# Side-chain swaps in a nanobody against a DUF6966 protein

The target was a DUF6966 domain-containing protein from Gammaproteobacteria.

Target sequence: MKNVTLLISEIEKIIELLVSVGETNWVGSFNNFRQKLDSTNAENLETLRSEILRVYGGMGSFSDLVLYEQGQPMIKENQKLDELRTELFRILNDR

Starting nanobody: QVQLQESGGGLVQPGGSLRLSCAASGFTISSSIMYWVRQAPEKGLEWVSTIIDNDDSAYYKDSVKGRFTVSRDNAKNTLYLQMNSLKPEDAAQYYCATGGGNISNLDYRGQGTQVTVSS

Co-folded model of the target and the binder:
């Protein structure tokens, strides 16, 4: 129960950052995860954790995302993104 | 053809309220991520609010939280921004927008509606 609450809270922080800079490509994916977590029970949590973890792998993954404004990296926003995706990864792997 | 038309702007005193409307045609707003953005003179576009397509989750810039409310009427295919407790720094041309990309170049936006807050 605590892990699901922490997971939802972290996902909402990620969505807020992404919408604030107009990064719509990932907003849909994370909102779908949040909705599934809101409606999930303990039996489905491991499946959802695995689904979310897949965003960290592969080329063009969430791990590779850099936030830009007019062709320039957004320094503070990318620092925040790094913090959030590190914390999300930690939450997803906390057994 | 996707079209967005903003309305409801005007002149208001500090502390006043306005309700902006965004009529959409050519697509269904209930299945889209919709943005309110604004632009003051000599500034770039600034994100104000977002409502997400399938559960009406709403997100706000910190400086407008508690004062602004985004909503939509799916039967009228219309997005709204209720603006309360308006401040001089809220004065701007307001746009509704949708589509991917950064906020300075969202795929579709309307012509905007002007909000002026008198001193």
């Amino acid at each position: 129960m605590k892990n699901v609450t922490l997971l939802i809270s972290e996902i909402e922080k990620i969505i807020e950052l992404l919408v604030s800079v107009g990064e719509t490509n990932w907003v849909g994916s994370f909102n779908n995860f949040r909705q599934k977590l809101d409606s999930t029970n303990a039996e489905n949590l491991e499946t959802l954790r695995s689904e979310i973890l897949r965003v960290y792998g592969g080329m063009g993954s969430f791990s590779d995302l850099v936030l830009y404004e007019q062709g320039q990296p957004m320094i503070k926003e990318n620092q925040k993104l790094d913090e959030l995706r590190t914390e999300l990864f930690r939450i997803l792997n906390d057994r | 053809q996707v079209q967005l038309q903003e309305s409801g702007g005007g002149l208001v005193q500090p502390g006043g309220s306005l309700r902006l409307s965004c009529a959409a045609s050519g697509f269904t707003i209930s299945s889209s991520i919709m943005y309110w953005v604004r632009q003051a003179p000599e500034k770039g576009l600034e994100w104000v609010s977002t409502i997400i397509d399938n559960d009406d989750s709403a997100y706000y810039k910190d400086s407008v939280k508690g004062r602004f409310t985004v909503s939509r009427d799916n039967a009228k295919n219309t997005l709204y921004l209720q603006m309360n407790s308006l401040k001089p720094e809220d004065a701007a041309q307001y746009y509704c927008a949708t589509g991917g990309g950064n906020i300075s170049n969202l795929d579709y936006r309307g012509q905007g509606t002007q909000v002026t807050v008198s001193s």

Nothing was measured in a lab: all structures and changes in binding are a model's predictions.

## 1. Tyr59Leu

Swapping Tyr59 in the binder's CDR2 for leucine decreased predicted affinity sharply relative to the starting design, the initial reference. The tyrosine had rested against Ile15, Glu16 and Val19 on a target helix, whereas the variant could not be placed reliably. Leucine is hydrophobic too, but probably could not cover that surface as a broad ring did.

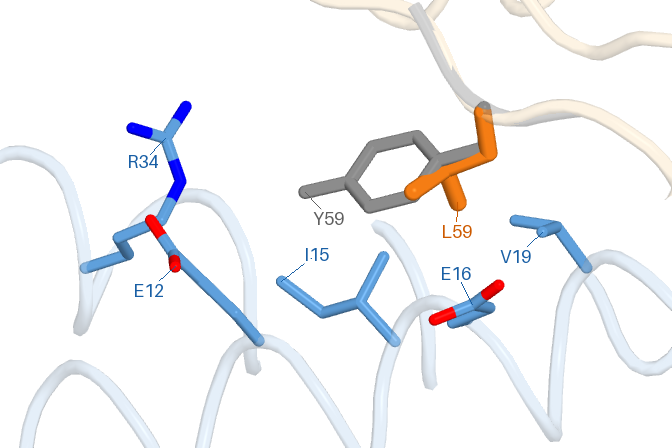
Tyr59Leu overlaid on the reference pose, with the old side chain gray, the new one orange, and target residues including Ile15, Glu16 and Val19 blue. In every panel, a dashed line is a polar contact in that particular model; some don't hold up in repeat predictions, and the text doesn't count them.

## 2. Tyr59Lys

Tyr59Lys, at the same binder position, also brought a large decrease in predicted affinity. Lysine might in principle pair with the target's Glu16, but no dependable binding arrangement emerged. A flexible, charged chain seemed a poor substitute for a ring lying over the target's Ile15 and Val19.

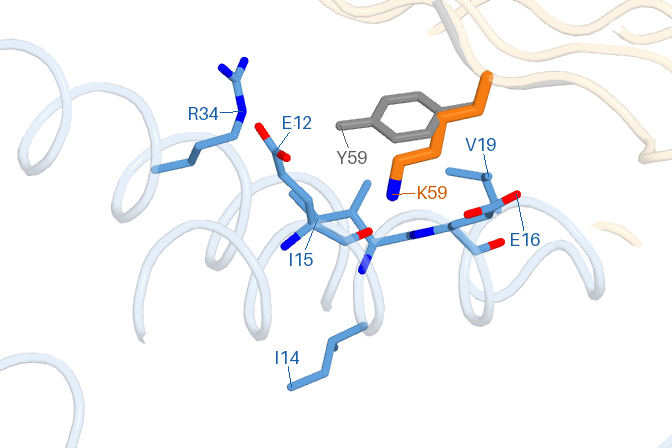
Tyr59Lys overlaid on the reference pose beside target Ile15, Glu16 and Val19.

## 3. Gly99Glu

Predicted affinity decreased steeply with Gly99Glu in the binder's CDR3. The glycine had only grazed the target's Thr24, yet replacing it left the binder's placement uncertain. There may have been no room for glutamate, or the loop may have needed glycine's flexibility.

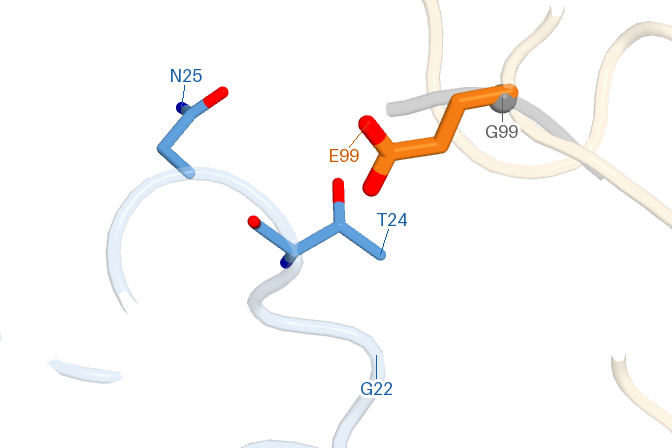
Gly99Glu superimposed on the reference pose near target Gly22, Thr24 and Asn25.

## 4. Asn54Asp

The CDR2 swap Asn54Asp decreased predicted affinity. Asparagine had hydrogen-bonded to the target's Asn31 and Gln35, while the variant's contacts could not be established. Aspartate has nearly the same shape, but its side chain cannot donate hydrogen bonds, and it added negative charge between the binder's Asp53 and Asp55. Either could have mattered.

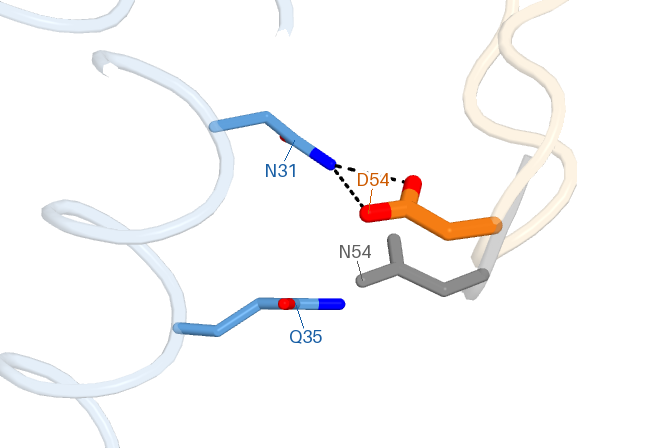
Asn54Asp with target Asn31 and Gln35.

## 5. Tyr35Met

With Tyr35Met in CDR1, predicted affinity decreased. The ring had leaned on the target's Gly22 and Thr24, where a loop leads into a helix. The slimmer, more flexible methionine gave no trustworthy complex, so the cause remained unclear.

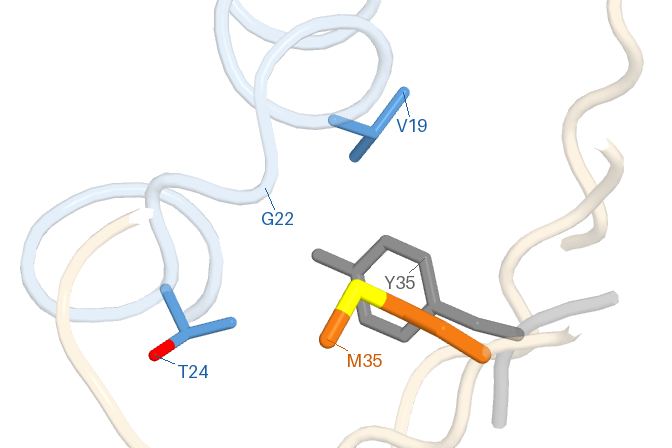
Tyr35Met beside target Val19, Gly22 and Thr24.

## 6. Gly101Leu

Gly101Leu in CDR3 led to a decrease in predicted affinity. Glycine had made only glancing contact with the target's Gly22 and Glu23, and the leucine variant had no well-defined placement. A bulky, greasy group may have been ill suited to the edge of this polar loop.

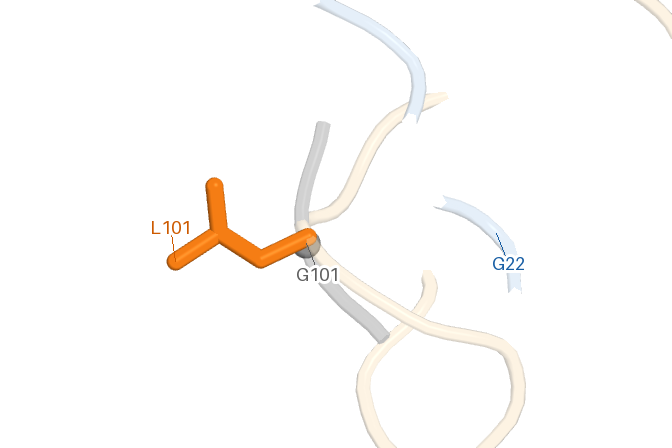
Gly101Leu near target Gly22.

## 7. Gly101Asn

Gly101Asn, at the same CDR3 position, increased predicted affinity, and this variant became the reference. Asparagine only brushed the target's Val21, Gly22 and Glu23. Elsewhere, binder Tyr35 lost its packing against target Thr24, as did binder Ile52 against target Val27. These contacts did not explain the gain, though a compact polar group may have suited the site better than leucine.

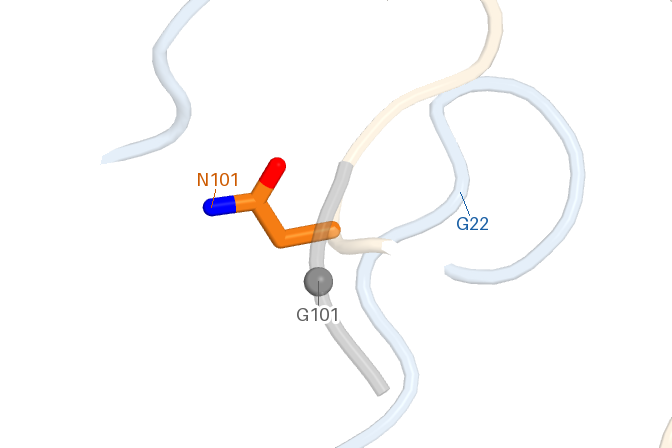
Gly101Asn near target Gly22.

## 8. Asn102Gly

Predicted affinity was essentially unchanged by Asn102Gly in CDR3, so the reference stood. The hydrogen bond from this position to target Gly22 ran between backbones and survived removal of the side chain. Binder Tyr35 lost contact with target Val19, and binder Ile103 lost its backbone bond to target Val21, at no evident net cost.

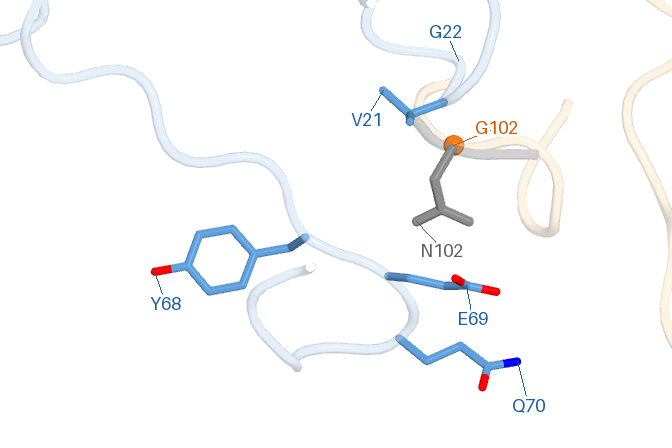
Asn102Gly with target Val21, Gly22, Tyr68, Glu69 and Gln70.

## 9. Asp55Ser

Asp55Ser in CDR2 left predicted affinity about level and was not kept. Aspartate had formed a salt bridge with target Arg34 and hydrogen bonds to target Asn31 and Gln35; serine made no lasting contact. Gains elsewhere may have compensated: binder Asp53 bonded to target Gln35, while binder Tyr35 and Ile52 regained their packing against target Thr24 and Val27, respectively.

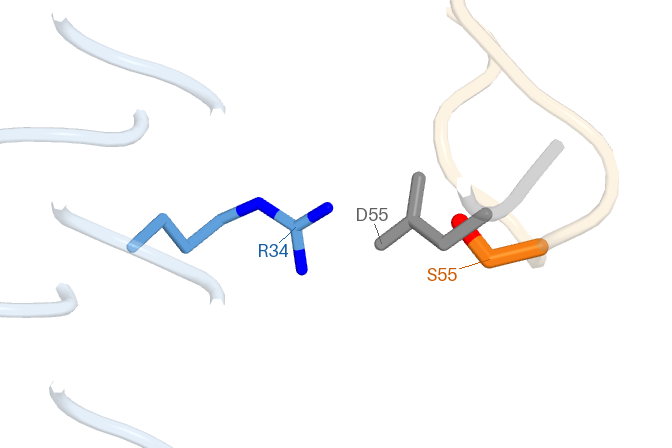
Asp55Ser near target Arg34, with the reference binder overlaid on the variant's pose.

## 10. Thr50Pro, Ile103Leu and Ser104Thr

Combining Thr50Pro in CDR2 with Ile103Leu and Ser104Thr in CDR3 greatly decreased predicted affinity. In the reference, binder Thr50 had sat against target Val19, binder Ile103 against target Val21 and Gly22, and binder Ser104 loosely beside target Glu69 and Gln70. The variant could not be positioned with confidence. Proline might have distorted the strand at position 50, but no swap could be singled out.

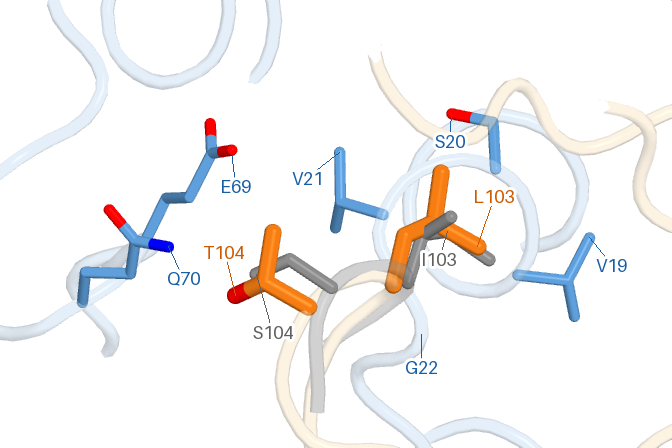
Ile103Leu and Ser104Thr overlaid on the reference pose near target Val21, Gly22, Glu69 and Gln70.

## 11. Asn101Tyr

Predicted affinity decreased when CDR3 received Asn101Tyr. The ring reached the target's Asn25, replacing asparagine's faint contacts with the neighbouring target loop, while binder Tyr35 lost contact with target Val19. Together with the leucine result, this suggested that position 101 disfavored large side chains, even one that found something to touch.

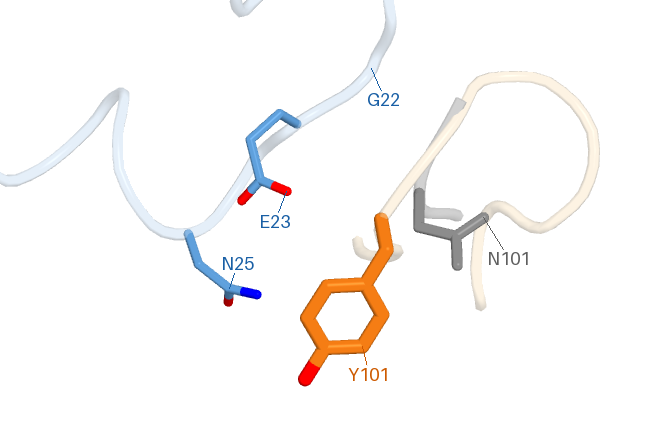
Asn101Tyr with target Gly22, Glu23 and Asn25.

## 12. Tyr59Ser, Asn102Thr and Ile103Ala

A variant carrying Tyr59Ser in CDR2 plus Asn102Thr and Ile103Ala in CDR3 showed a large decrease in predicted affinity. Binder Tyr59 had covered target Glu12, Ile15, Glu16 and Val19, while binder residues 102 and 103 had made backbone bonds to target Gly22 and Val21. No reliable complex emerged. Shrinking side chains in both patches probably removed too much packing, though each swap's share was unknown.

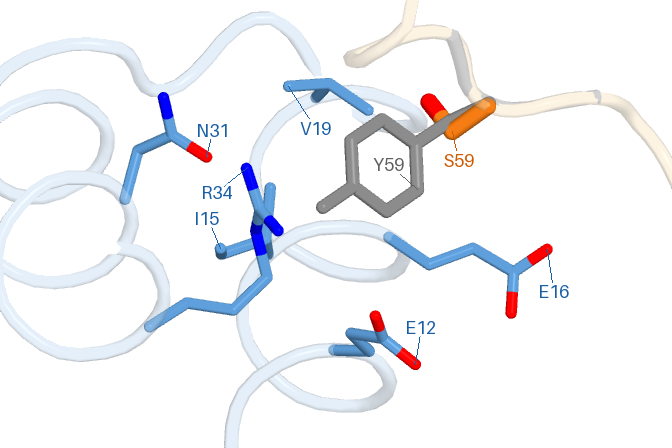
Tyr59Ser superimposed on the reference pose beside target Glu12, Ile15, Glu16 and Val19.

## 13. Ile103Leu

On its own, Ile103Leu in CDR3 increased predicted affinity and joined Asn101 in the reference. Like isoleucine, leucine nestled against target Val21 and Gly22 and formed a backbone bond with that valine. New hydrogen bonds linked the backbones of binder Gly100 and target Thr24, and joined binder Ser104 to target Glu69. Moving the side chain's branch farther from the backbone may have let the loop settle more closely. The decrease in variant 10 therefore probably involved its other swaps.

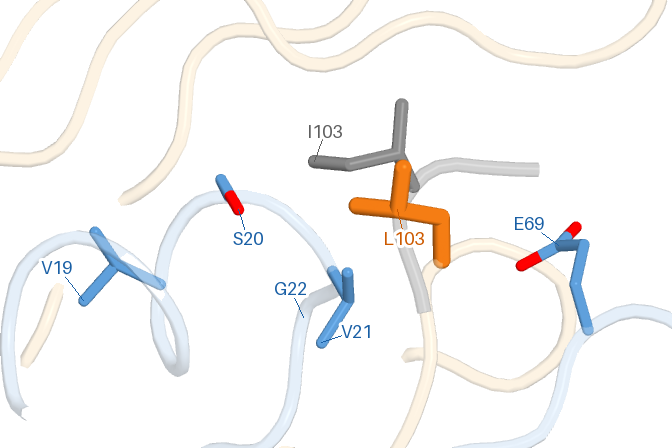
Ile103Leu among target Val19, Ser20, Val21, Gly22 and Glu69.

## 14. Gly100Asp

Gly100Asp in CDR3 produced a steep decrease in predicted affinity. Glycine's backbone had hydrogen-bonded to target Thr24; with aspartate, the binding arrangement became uncertain. Such a close approach probably left little space for a side chain, especially a charged one.

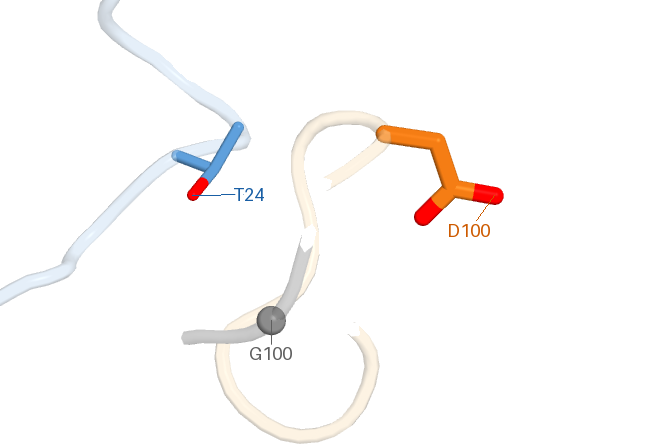
Gly100Asp overlaid on the reference pose at target Thr24.

## 15. Asn102Gln, Ser104Arg and Leu106Ile

Together, the CDR3 swaps Asn102Gln, Ser104Arg and Leu106Ile decreased predicted affinity sharply. Binder Asn102 had bonded to the backbone of target Gly22, which binder Leu106 only skimmed, and binder Ser104 had bonded to target Glu69. Arginine offered a complementary charge for that glutamate, but the variant had no credible placement. The longer side chains may have crowded the loop, although their effects could not be separated.

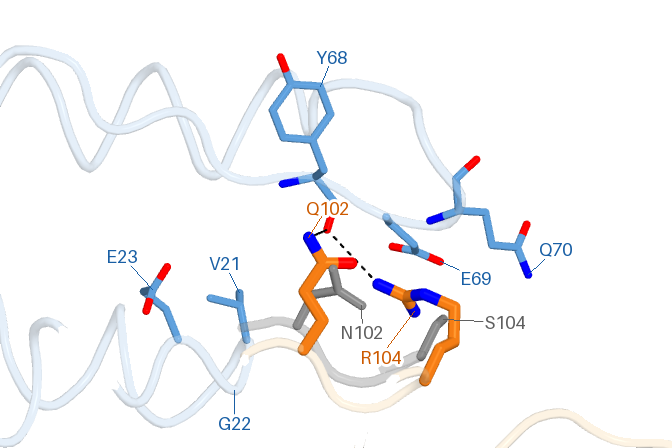
Asn102Gln and Ser104Arg near target Gly22, Glu23, Glu69 and Gln70.

## 16. Ile52Leu

Predicted affinity increased with Ile52Leu in CDR2, which was carried into the reference. Leucine kept isoleucine's contact with target Asn31 and also reached target Ile15, while binder Asp53 gained hydrogen bonds to target Asn31. The same atoms, branched differently, apparently fitted this helical surface better.

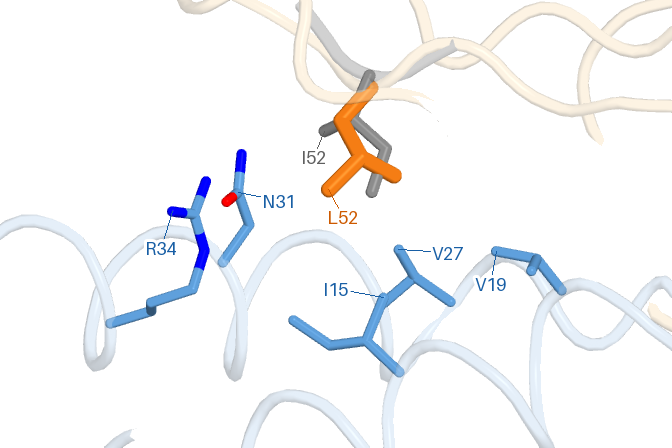
Ile52Leu with target Ile15, Val19, Val27, Asn31 and Arg34.

## 17. Asn54Phe, Ser57Ala and Ser104Asn

Asn54Phe and Ser57Ala in CDR2, with Ser104Asn in CDR3, greatly decreased predicted affinity. Phenylalanine lay against target Arg34 and Gln35, where asparagine had only grazed the latter. However, binder position 57 lost its hydrogen bond to target Arg34, and position 104 its bond to target Glu69. The binder's Ile33 and Tyr35 also lost packing. New hydrogen bonds to target Thr24 and Gln35 apparently did not make up the difference, and no single swap could be blamed.

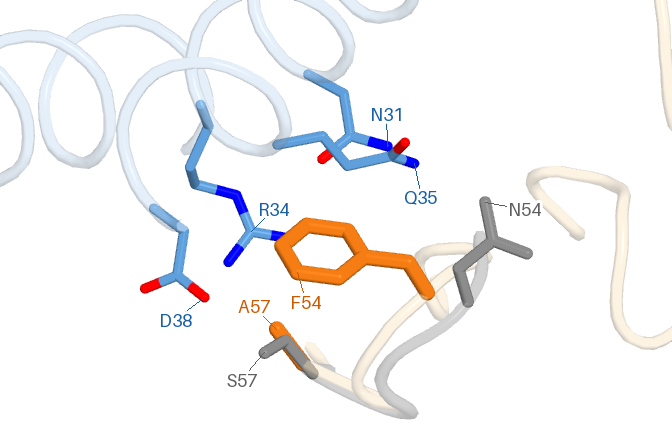
Asn54Phe and Ser57Ala near target Arg34 and Gln35, with the reference binder overlaid on the variant's pose.

## 18. Tyr35Thr, Asp53Pro and Ser104Asn

Tyr35Thr in CDR1, Asp53Pro in CDR2 and Ser104Asn in CDR3 together increased predicted affinity, and all entered the reference. Threonine gave up tyrosine's contacts with target Val19, Gly22 and Thr24. Proline's backbone bonded to target Gln35 in place of aspartate's bonds to target Asn31, and asparagine rested against target Gln70 where serine had bonded to target Glu69.

The binder's framework Trp47 gained a hydrogen bond to the backbone of target Val19, though other contacts disappeared, including that of binder Leu52 with target Ile15. Proline may have stiffened CDR2, but the contacts did not clearly explain the gain, which belonged to the combination.

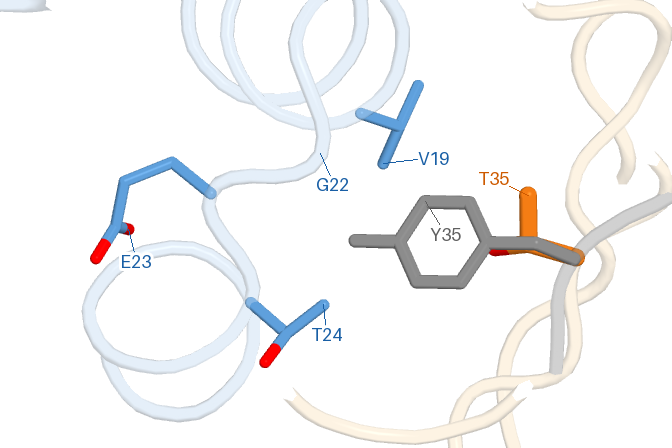
Tyr35Thr beside target Val19, Gly22, Glu23 and Thr24.

## 19. Leu103Met

Leu103Met in CDR3 decreased predicted affinity. Methionine retained the backbone bond and packing with target Val21 but no longer lay against target Gly22, although binder Asn101 gained a backbone bond there. Leucine's branched tip probably fitted this loop more snugly than a flexible, unbranched chain.

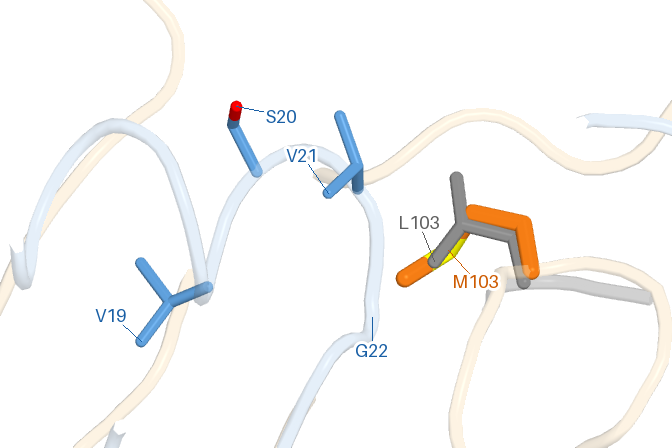
Leu103Met with target Val19, Ser20, Val21 and Gly22.

## The resulting design

Variant 18 was the best overall, with a confidently modelled interface and far higher predicted affinity than the start. It carried Tyr35Thr, Ile52Leu, Asp53Pro, Gly101Asn, Ile103Leu and Ser104Asn.

Final sequence: QVQLQESGGGLVQPGGSLRLSCAASGFTISSSIMTWVRQAPEKGLEWVSTILPNDDSAYYKDSVKGRFTVSRDNAKNTLYLQMNSLKPEDAAQYYCATGGNNLNNLDYRGQGTQVTVSS

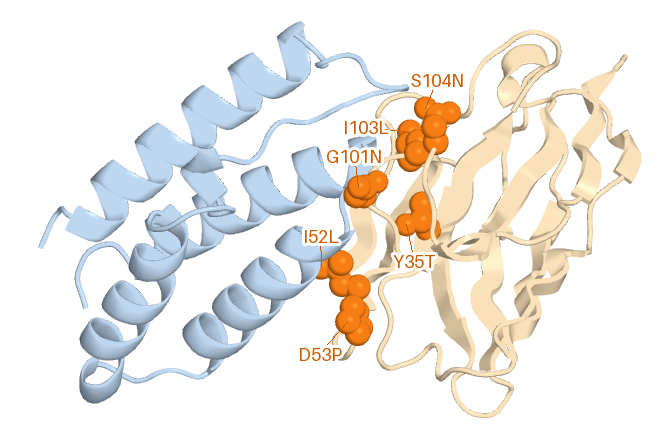
The whole final complex, with the target pale blue, the binder pale orange, and side chains that differ from the start as orange spheres.

## What this target wants from a binder

The predictions favored hydrophobic cover for the target's helical surface. Binder Tyr59 lay across target Ile15, Glu16 and Val19, with binder Trp47 and Thr50 also meeting that valine, and leucine was preferred to isoleucine at binder position 52. Polar contacts bordered this patch: binder Asn54 with target Gln35, binder Asp55 and Ser57 with target Arg34, and binder Lys65 with target Glu16. The salt bridge from position 55 appeared dispensable when tested.

Along the target's Val21 to Thr24, the predictions favored a close-fitting CDR3 held by backbone hydrogen bonds, with glycine at binder position 100, a compact polar asparagine at 101 and leucine at 103. The binder's Thr35, Pro53 and Asn104 were supported only as a set.

The binder swaps the predictions argued against were leucine or lysine at 59, acidic side chains at 54, 99 or 100, bulky ones at 101, and methionine at 35 or 103.